# Substitutions in a minibinder against the ATP synthase delta subunit

Target, ATP synthase subunit delta from Gammaproteobacteria (possibly a single domain): MADNNTIARPYAHAAFDLARDAGELGPWSDALNIAGSLLADGQAAKFLASPKLKDAERLTFLTGLITSAGGNNVVFDGSNKQGENFLKLLIEYDRVDVLPEIAVHFDQLKAAVENTIDVTVTAAVALSDAQQQEIASALKARLGRDVRLTMETNDTLIGGAIIRAGDVVIDGSLRARLQGLATALTA

Starting minibinder, 68 residues: DFNKIFKKFLKLFEKFEKEGNGNLIKLFDIFFEKIEKLSKKMSPKEKEKFLKIIDKKMKEEIKKLILQ

In silico complex, binder last:
């Protein structure tokens, strides 16, 4: 049997992708943490594992328990189709007991994205892996945050590169312009 | 040979992925012990690469089922 963290990781990533695309990372984090806390003490997990329950009964009990716990549970309260389907899938594959680990992994993914600056680098030709690492390291050193680079090629550029981080755009020599970008973003 | 075993495993994943009905999740459960044994024979770098591919495929199947 795989350990719970190995099982939980793809479920957490799937929930994270869906929540991010819908702009619902906060609501999903809240709901997963409520559910994870309830399953962590073991009594609810033992009851839900009973062979006497049908999957529809498991779903009804689980959503009722999460709702009774209070807090901000708009994902698992029956009003969110994706949240309901997520719980149904866990029940079908007998994975409700990994909800504590799912919540932890989801929040790790959420924290990484919230502490990361998206940067797009557009250049006339593809940059080498070494060049990309140098840019990411320089930006991380200047900004104090992790950088997620997206590389684009535009052969109509007259030379150099365009670096976009949010509303800030730097055009020209990559080395000279990285200091300007870091100053603008940290000011 | 790691590459030969890996290619065989990916062919099975692709077959179940096309079915789109949760069979990929069942495949992962059935072959988990084999996946775990293979990962122990790998260098740390090979293990990371192998597990990332498996996690990505499982994530995409789970997303597809949630969106249904």

The site comprised the target's N-terminus, a helical stretch from T6 to L18, and a second helical patch including Q82, N85, F86, L89, Y93 and R95. The binder met it with helices 2 and 3. All structures and binding outcomes here were computed, not measured. Substitutions always refer to the binder, and each variant was made from the baseline, the best design up to that point.

## 1. I66T

Binder I66, in helix 3, packed against target L18, Q82 and F86 and hydrogen-bonded to N85 through its backbone. The variant fell far behind in the prediction, with no reliable pose. Smaller, polar threonine probably filled this largely nonpolar site poorly.

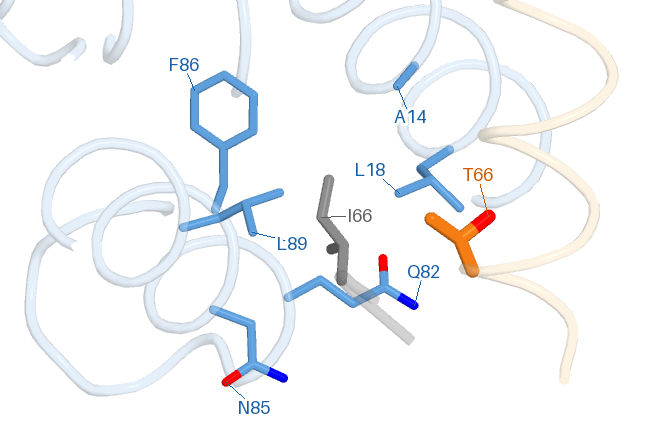
I66T overlaid on the baseline pose near target L18 and F86, with the old side chain gray, the new one orange and target residues blue. In every panel, a dashed line is a polar contact in that particular model; only those that persist from model to model count as bonds in the text.

## 2. E33D

Binder E33, in helix 2, had no consistent target contact. The variant scored level with the baseline and was not retained. The shorter aspartate hydrogen-bonded to the backbone of target M1, perhaps too flexible a terminus to reward one added bond.

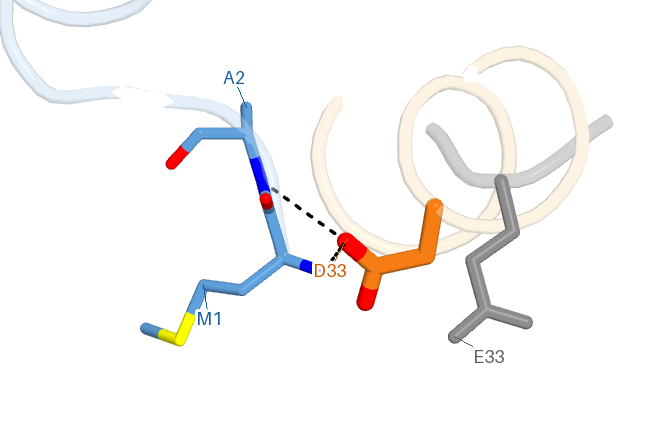
E33D beside target M1 and A2.

## 3. N21V, E33D, L67I

Binder N21 and E33 lacked steady contacts, while L67, in helix 3, rested on target L18 and Q82. This combination scored below the baseline. V21 grazed target Y93 and D33 bonded to the backbone of M1 and A2, but I67 lost Q82. Since E33D alone was neutral, the β-branched replacements, which suit helices less well, were the likelier cause.

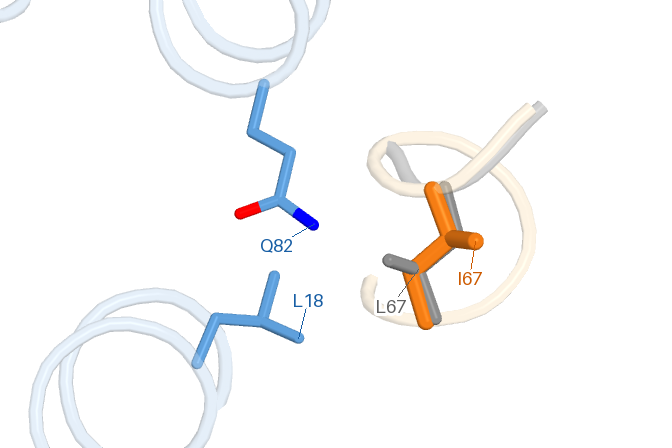
L67I with target L18 and Q82.

## 4. I5L, I25M, E33D

Binder I25, in helix 2, lay against target L89 and Y93; neither I5, in helix 1, nor E33 made lasting contact. The variant came out ahead in the prediction and became the baseline. M25 kept Y93 but lost L89, D33 bonded to the target's A2 backbone, and L5 made no steady contact. Binder M58 also gained target Y11. Flexible methionine may have let the helices settle better, although its effect was not isolated.

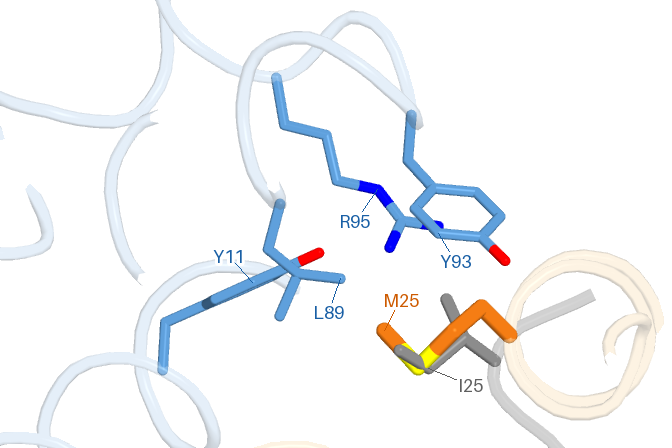
I25M among target Y11, L89, Y93 and R95.

## 5. D29F

Binder D29, in helix 2, formed a salt bridge with target R95. Phenylalanine scored above the baseline and was carried forward. Its ring packed against target Y93 and R95, while binder F32 lost target A2. Burying an aromatic surface against tyrosine and arginine apparently outweighed the lost charge pair.

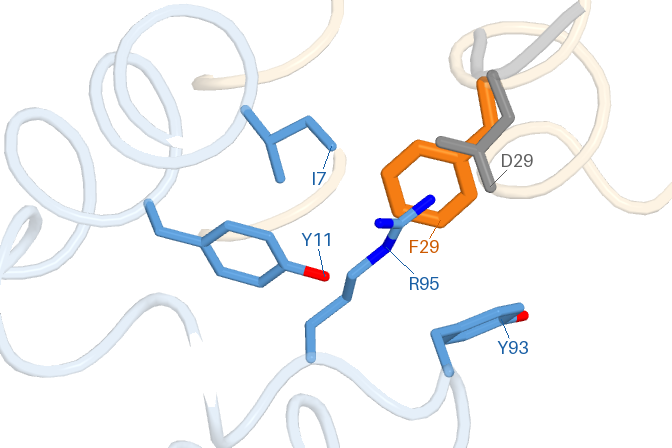
D29F with target I7, Y11, Y93 and R95.

## 6. M58E, K63R

In helix 3, binder M58 covered target P10 and Y11, and K63 lay along A14 and L18 while pairing with D17. The variant scored far below the baseline and could not be placed confidently. Arginine preserved the positive charge, so glutamate on a nonpolar patch was the more plausible cause.

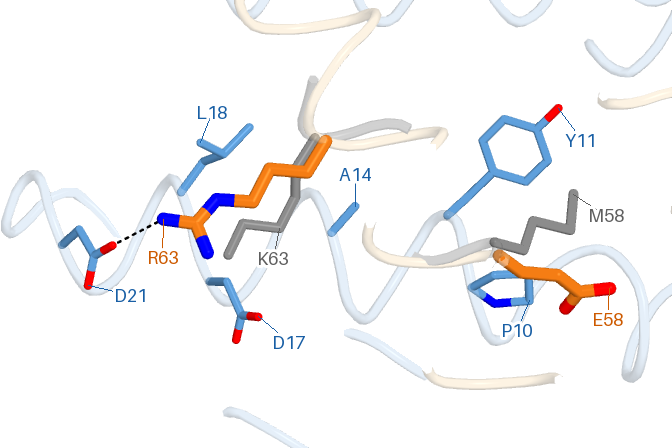
M58E and K63R near target P10, Y11 and D17.

## 7. F2Y, E14N, L65K

Binder F2 and E14, in helix 1, had no stable target contacts; L65, in helix 3, touched target L89. The prediction was essentially unchanged, and the baseline stood. K65 still packed on L89, presumably through its aliphatic stem, although binder L67 lost target Q82. Y2 and N14 remained outside the interface.

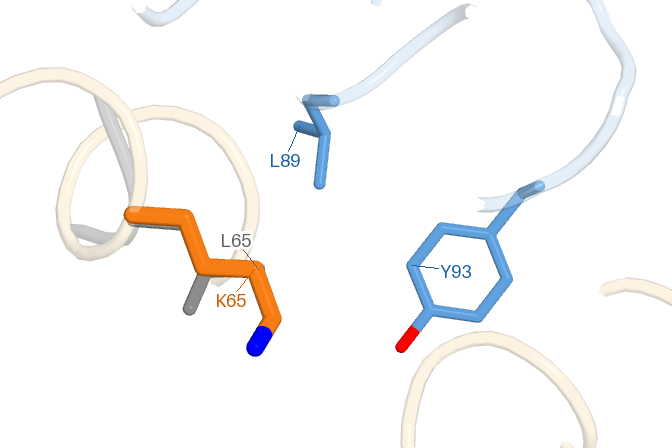
L65K beside target L89 and Y93.

## 8. E36P

Binder E36, in helix 2, packed against target M1 and A2. The substitution came out behind in the prediction. Proline only brushed those residues, and binder D33 lost its bond to target A2, though F32 regained contact there. Lacking a backbone NH, proline may have distorted the helix.

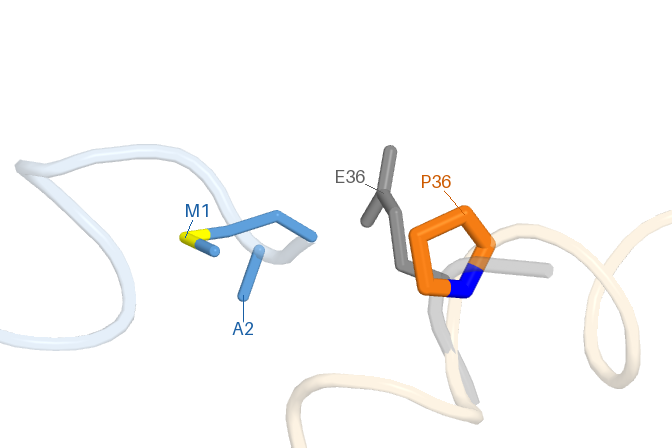
E36P next to target M1 and A2.

## 9. K26R, D55S, I66E

Binder K26 touched target Y93, D55 paired with R9, and I66 sat against L18, Q82 and F86. Together the substitutions scored far below the baseline, leaving no dependable pose. Serine removed a charge pair and glutamate brought charge to a hydrophobic site; either could have been responsible.

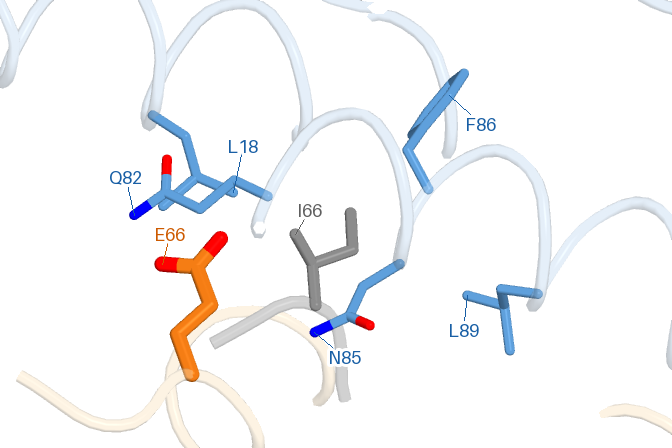
I66E superimposed on the baseline pose near target L18, Q82 and F86.

## 10. K59F

Binder K59, in helix 3, ran across target P10, H13 and A14 and formed a salt bridge with D17. The variant dropped far behind in the prediction, and its placement was uncertain. A rigid, uncharged ring probably could not replace a flexible chain that supplied both packing and charge pairing.

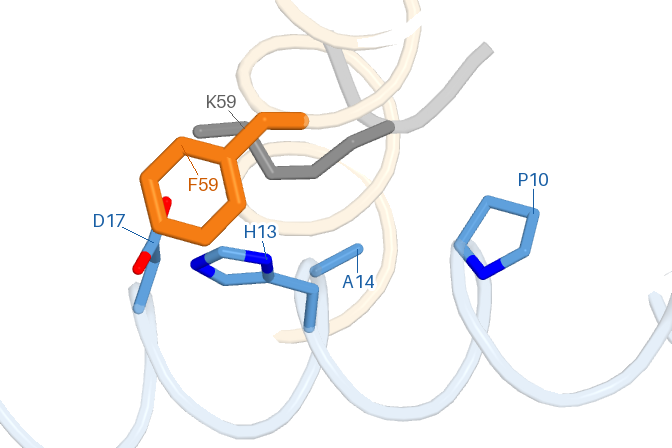
K59F overlaid on the baseline pose with target P10, H13, A14 and D17.

## 11. E36Y

Binder E36 lay against the target's first two residues. Tyrosine scored far below the baseline. It made only glancing contact with target M1, A2, D3 and T6. Losing a negative charge near the amino terminus may have mattered, but the contacts did not explain so large a drop.

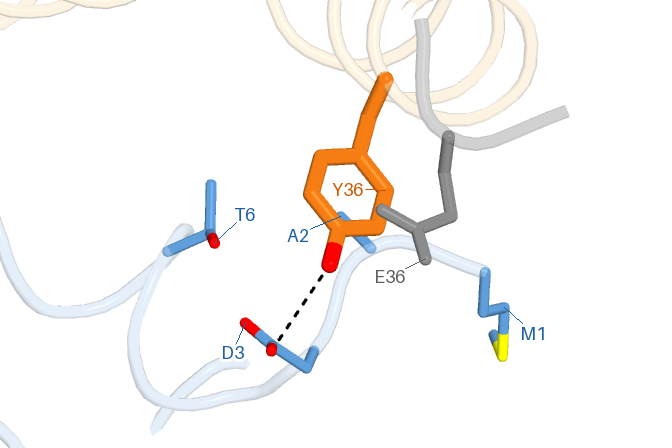
E36Y near target M1, A2, D3 and T6.

## 12. D33W, K63D, I66F

Binder D33 bonded to the target's A2 backbone, K63 paired with D17, and I66 packed on L18, Q82 and F86. The prediction put this variant far behind, without a credible pose. D63 would be expected to repel target D17, W33 could not accept the hydrogen bond, and F66 may have been too bulky. Their effects were not separated.

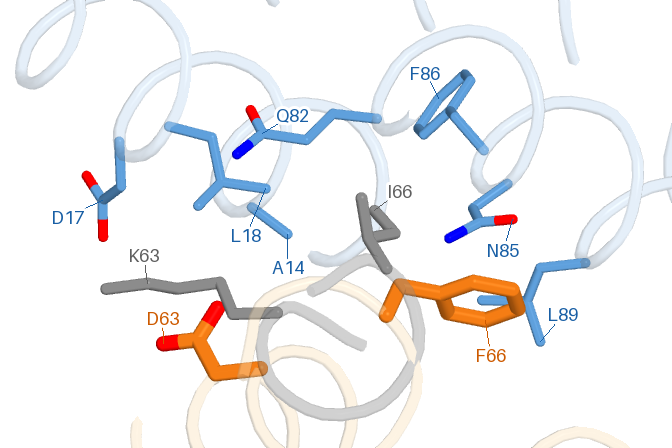
K63D and I66F placed on the baseline pose near target D17, L18 and F86.

## 13. N23Y, F29D, I62M

Binder N23 packed against and hydrogen-bonded to target Y93, and F29 covered Y93 and R95. I62, in helix 3, sat among target P10, Y11, A14 and L89. The variant scored far below the baseline, and no pose was convincing. F29D reversed an earlier gain, but previous designs had docked with D29, suggesting that N23Y or I62M also contributed.

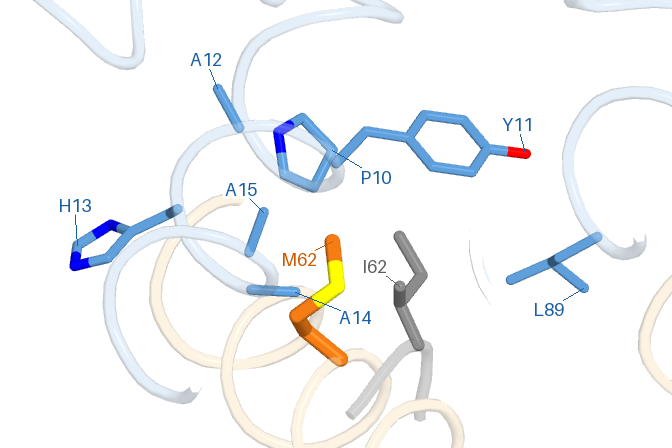
I62M superimposed on the baseline pose among target P10, Y11, A14 and L89.

## 14. M58L

Binder M58 spanned target P10 and Y11. Although conservative, the substitution came out far behind in the prediction. Leucine retained P10 but lost Y11, suggesting that methionine's long, unbranched shape mattered beyond its hydrophobicity.

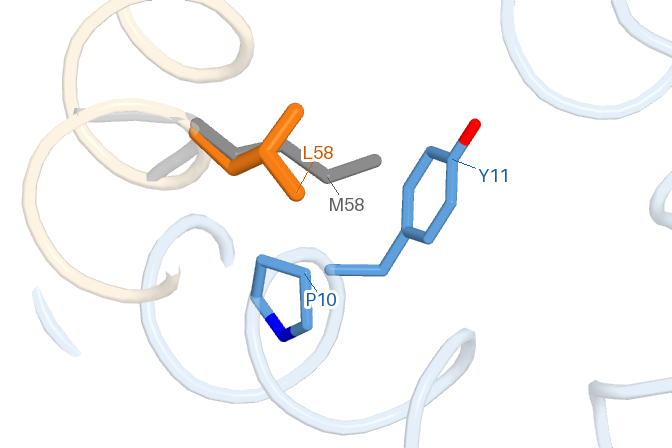
M58L with target P10 and Y11.

## 15. K26Y, E36D, I66L

Binder K26 contacted target Y93, E36 contacted M1 and A2, and I66 contacted L18, Q82, N85 and F86. The combination scored below the baseline. Y26 and D36 kept their partners, while L66 lost Q82, packed on N85 and retained its other contacts. Altered fit at position 66 was one possible cause.

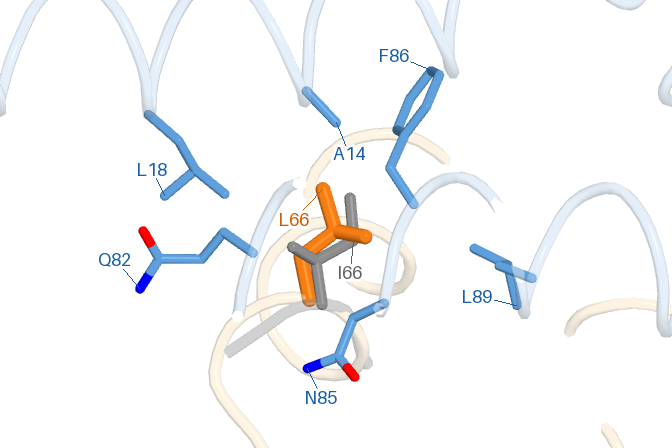
I66L among target L18, Q82, N85 and F86.

## 16. D55E, M58W

In helix 3, binder D55 was salt-bridged to target R9, and M58 rested on P10 and Y11. The pair came out behind in the prediction. E55 touched R9 without forming the bridge, and W58 contacted only P10. Both losses may have counted, and neither larger side chain appeared to fit as well.

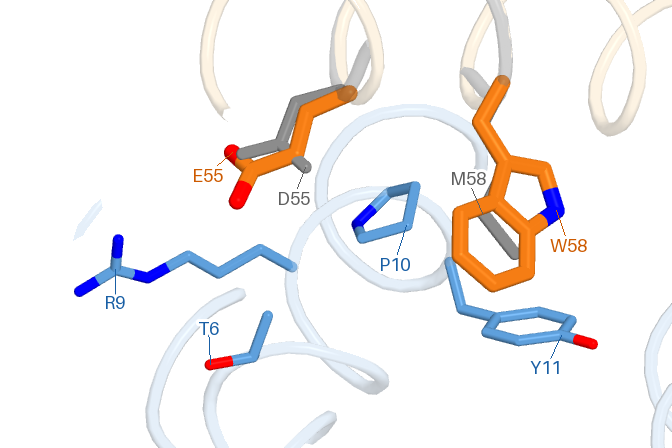
D55E and M58W near target R9, P10 and Y11.

## 17. F32Y, L51E

Binder F32, in helix 2, packed on target T6, which L51, in helix 3, only skimmed. The variant scored above the baseline and replaced it. Y32 kept T6, and E51 formed a salt bridge with target R9. Binder F29 additionally reached target I7, and D55 added packing against R9. A second carboxylate at this arginine plausibly helped, but neither substitution was tested alone.

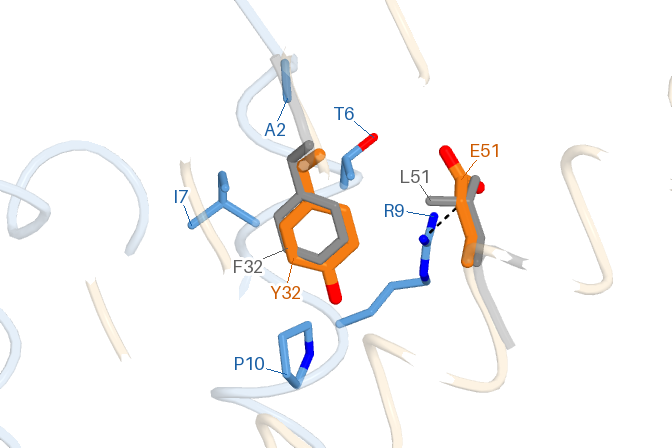
F32Y and L51E with target T6, I7 and R9.

## Final design

The best design carried I5L, I25M, D29F, F32Y, E33D and L51E. It came out far ahead of the starting design in the prediction, with a confidently modeled interface.

Final sequence: DFNKLFKKFLKLFEKFEKEGNGNLMKLFFIFYDKIEKLSKKMSPKEKEKFEKIIDKKMKEEIKKLILQ

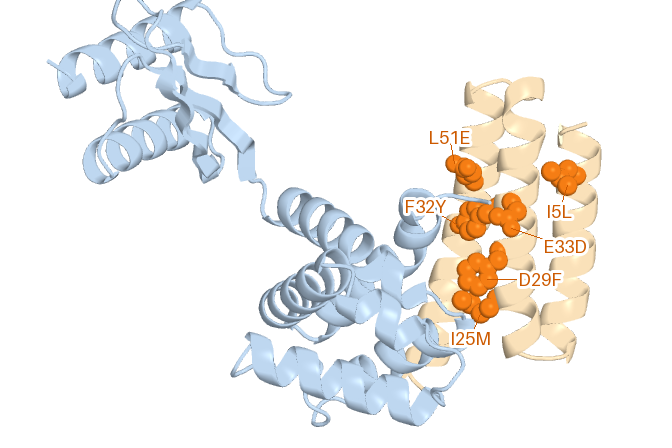
The final complex, with the target pale blue, the binder pale orange and side chains differing from the start as orange spheres.

## What the predictions favor

The predictions favored a nonpolar strip on binder helix 3: methionine at 58 against target P10 and Y11, and isoleucine at 66 against L18 and F86. Binder I62 and L67 completed the strip, though they were changed only in combinations. Complementary charges flanked it, with binder E51 and D55 at target R9, and binder K59 and K63 at target D17.

On helix 2, the favored arrangement placed phenylalanine at 29 against target Y93 and R95, supported by binder M25, with Y32 on target T6 and acidic residues at 33 and 36 near the target's N-terminus. Binder position 65 and the tested helix 1 positions appeared tolerant.

The predictions argued against polar residues in the strip, replacing binder M58 even with leucine, removing the positive charges facing target D17, and proline or tyrosine at binder position 36.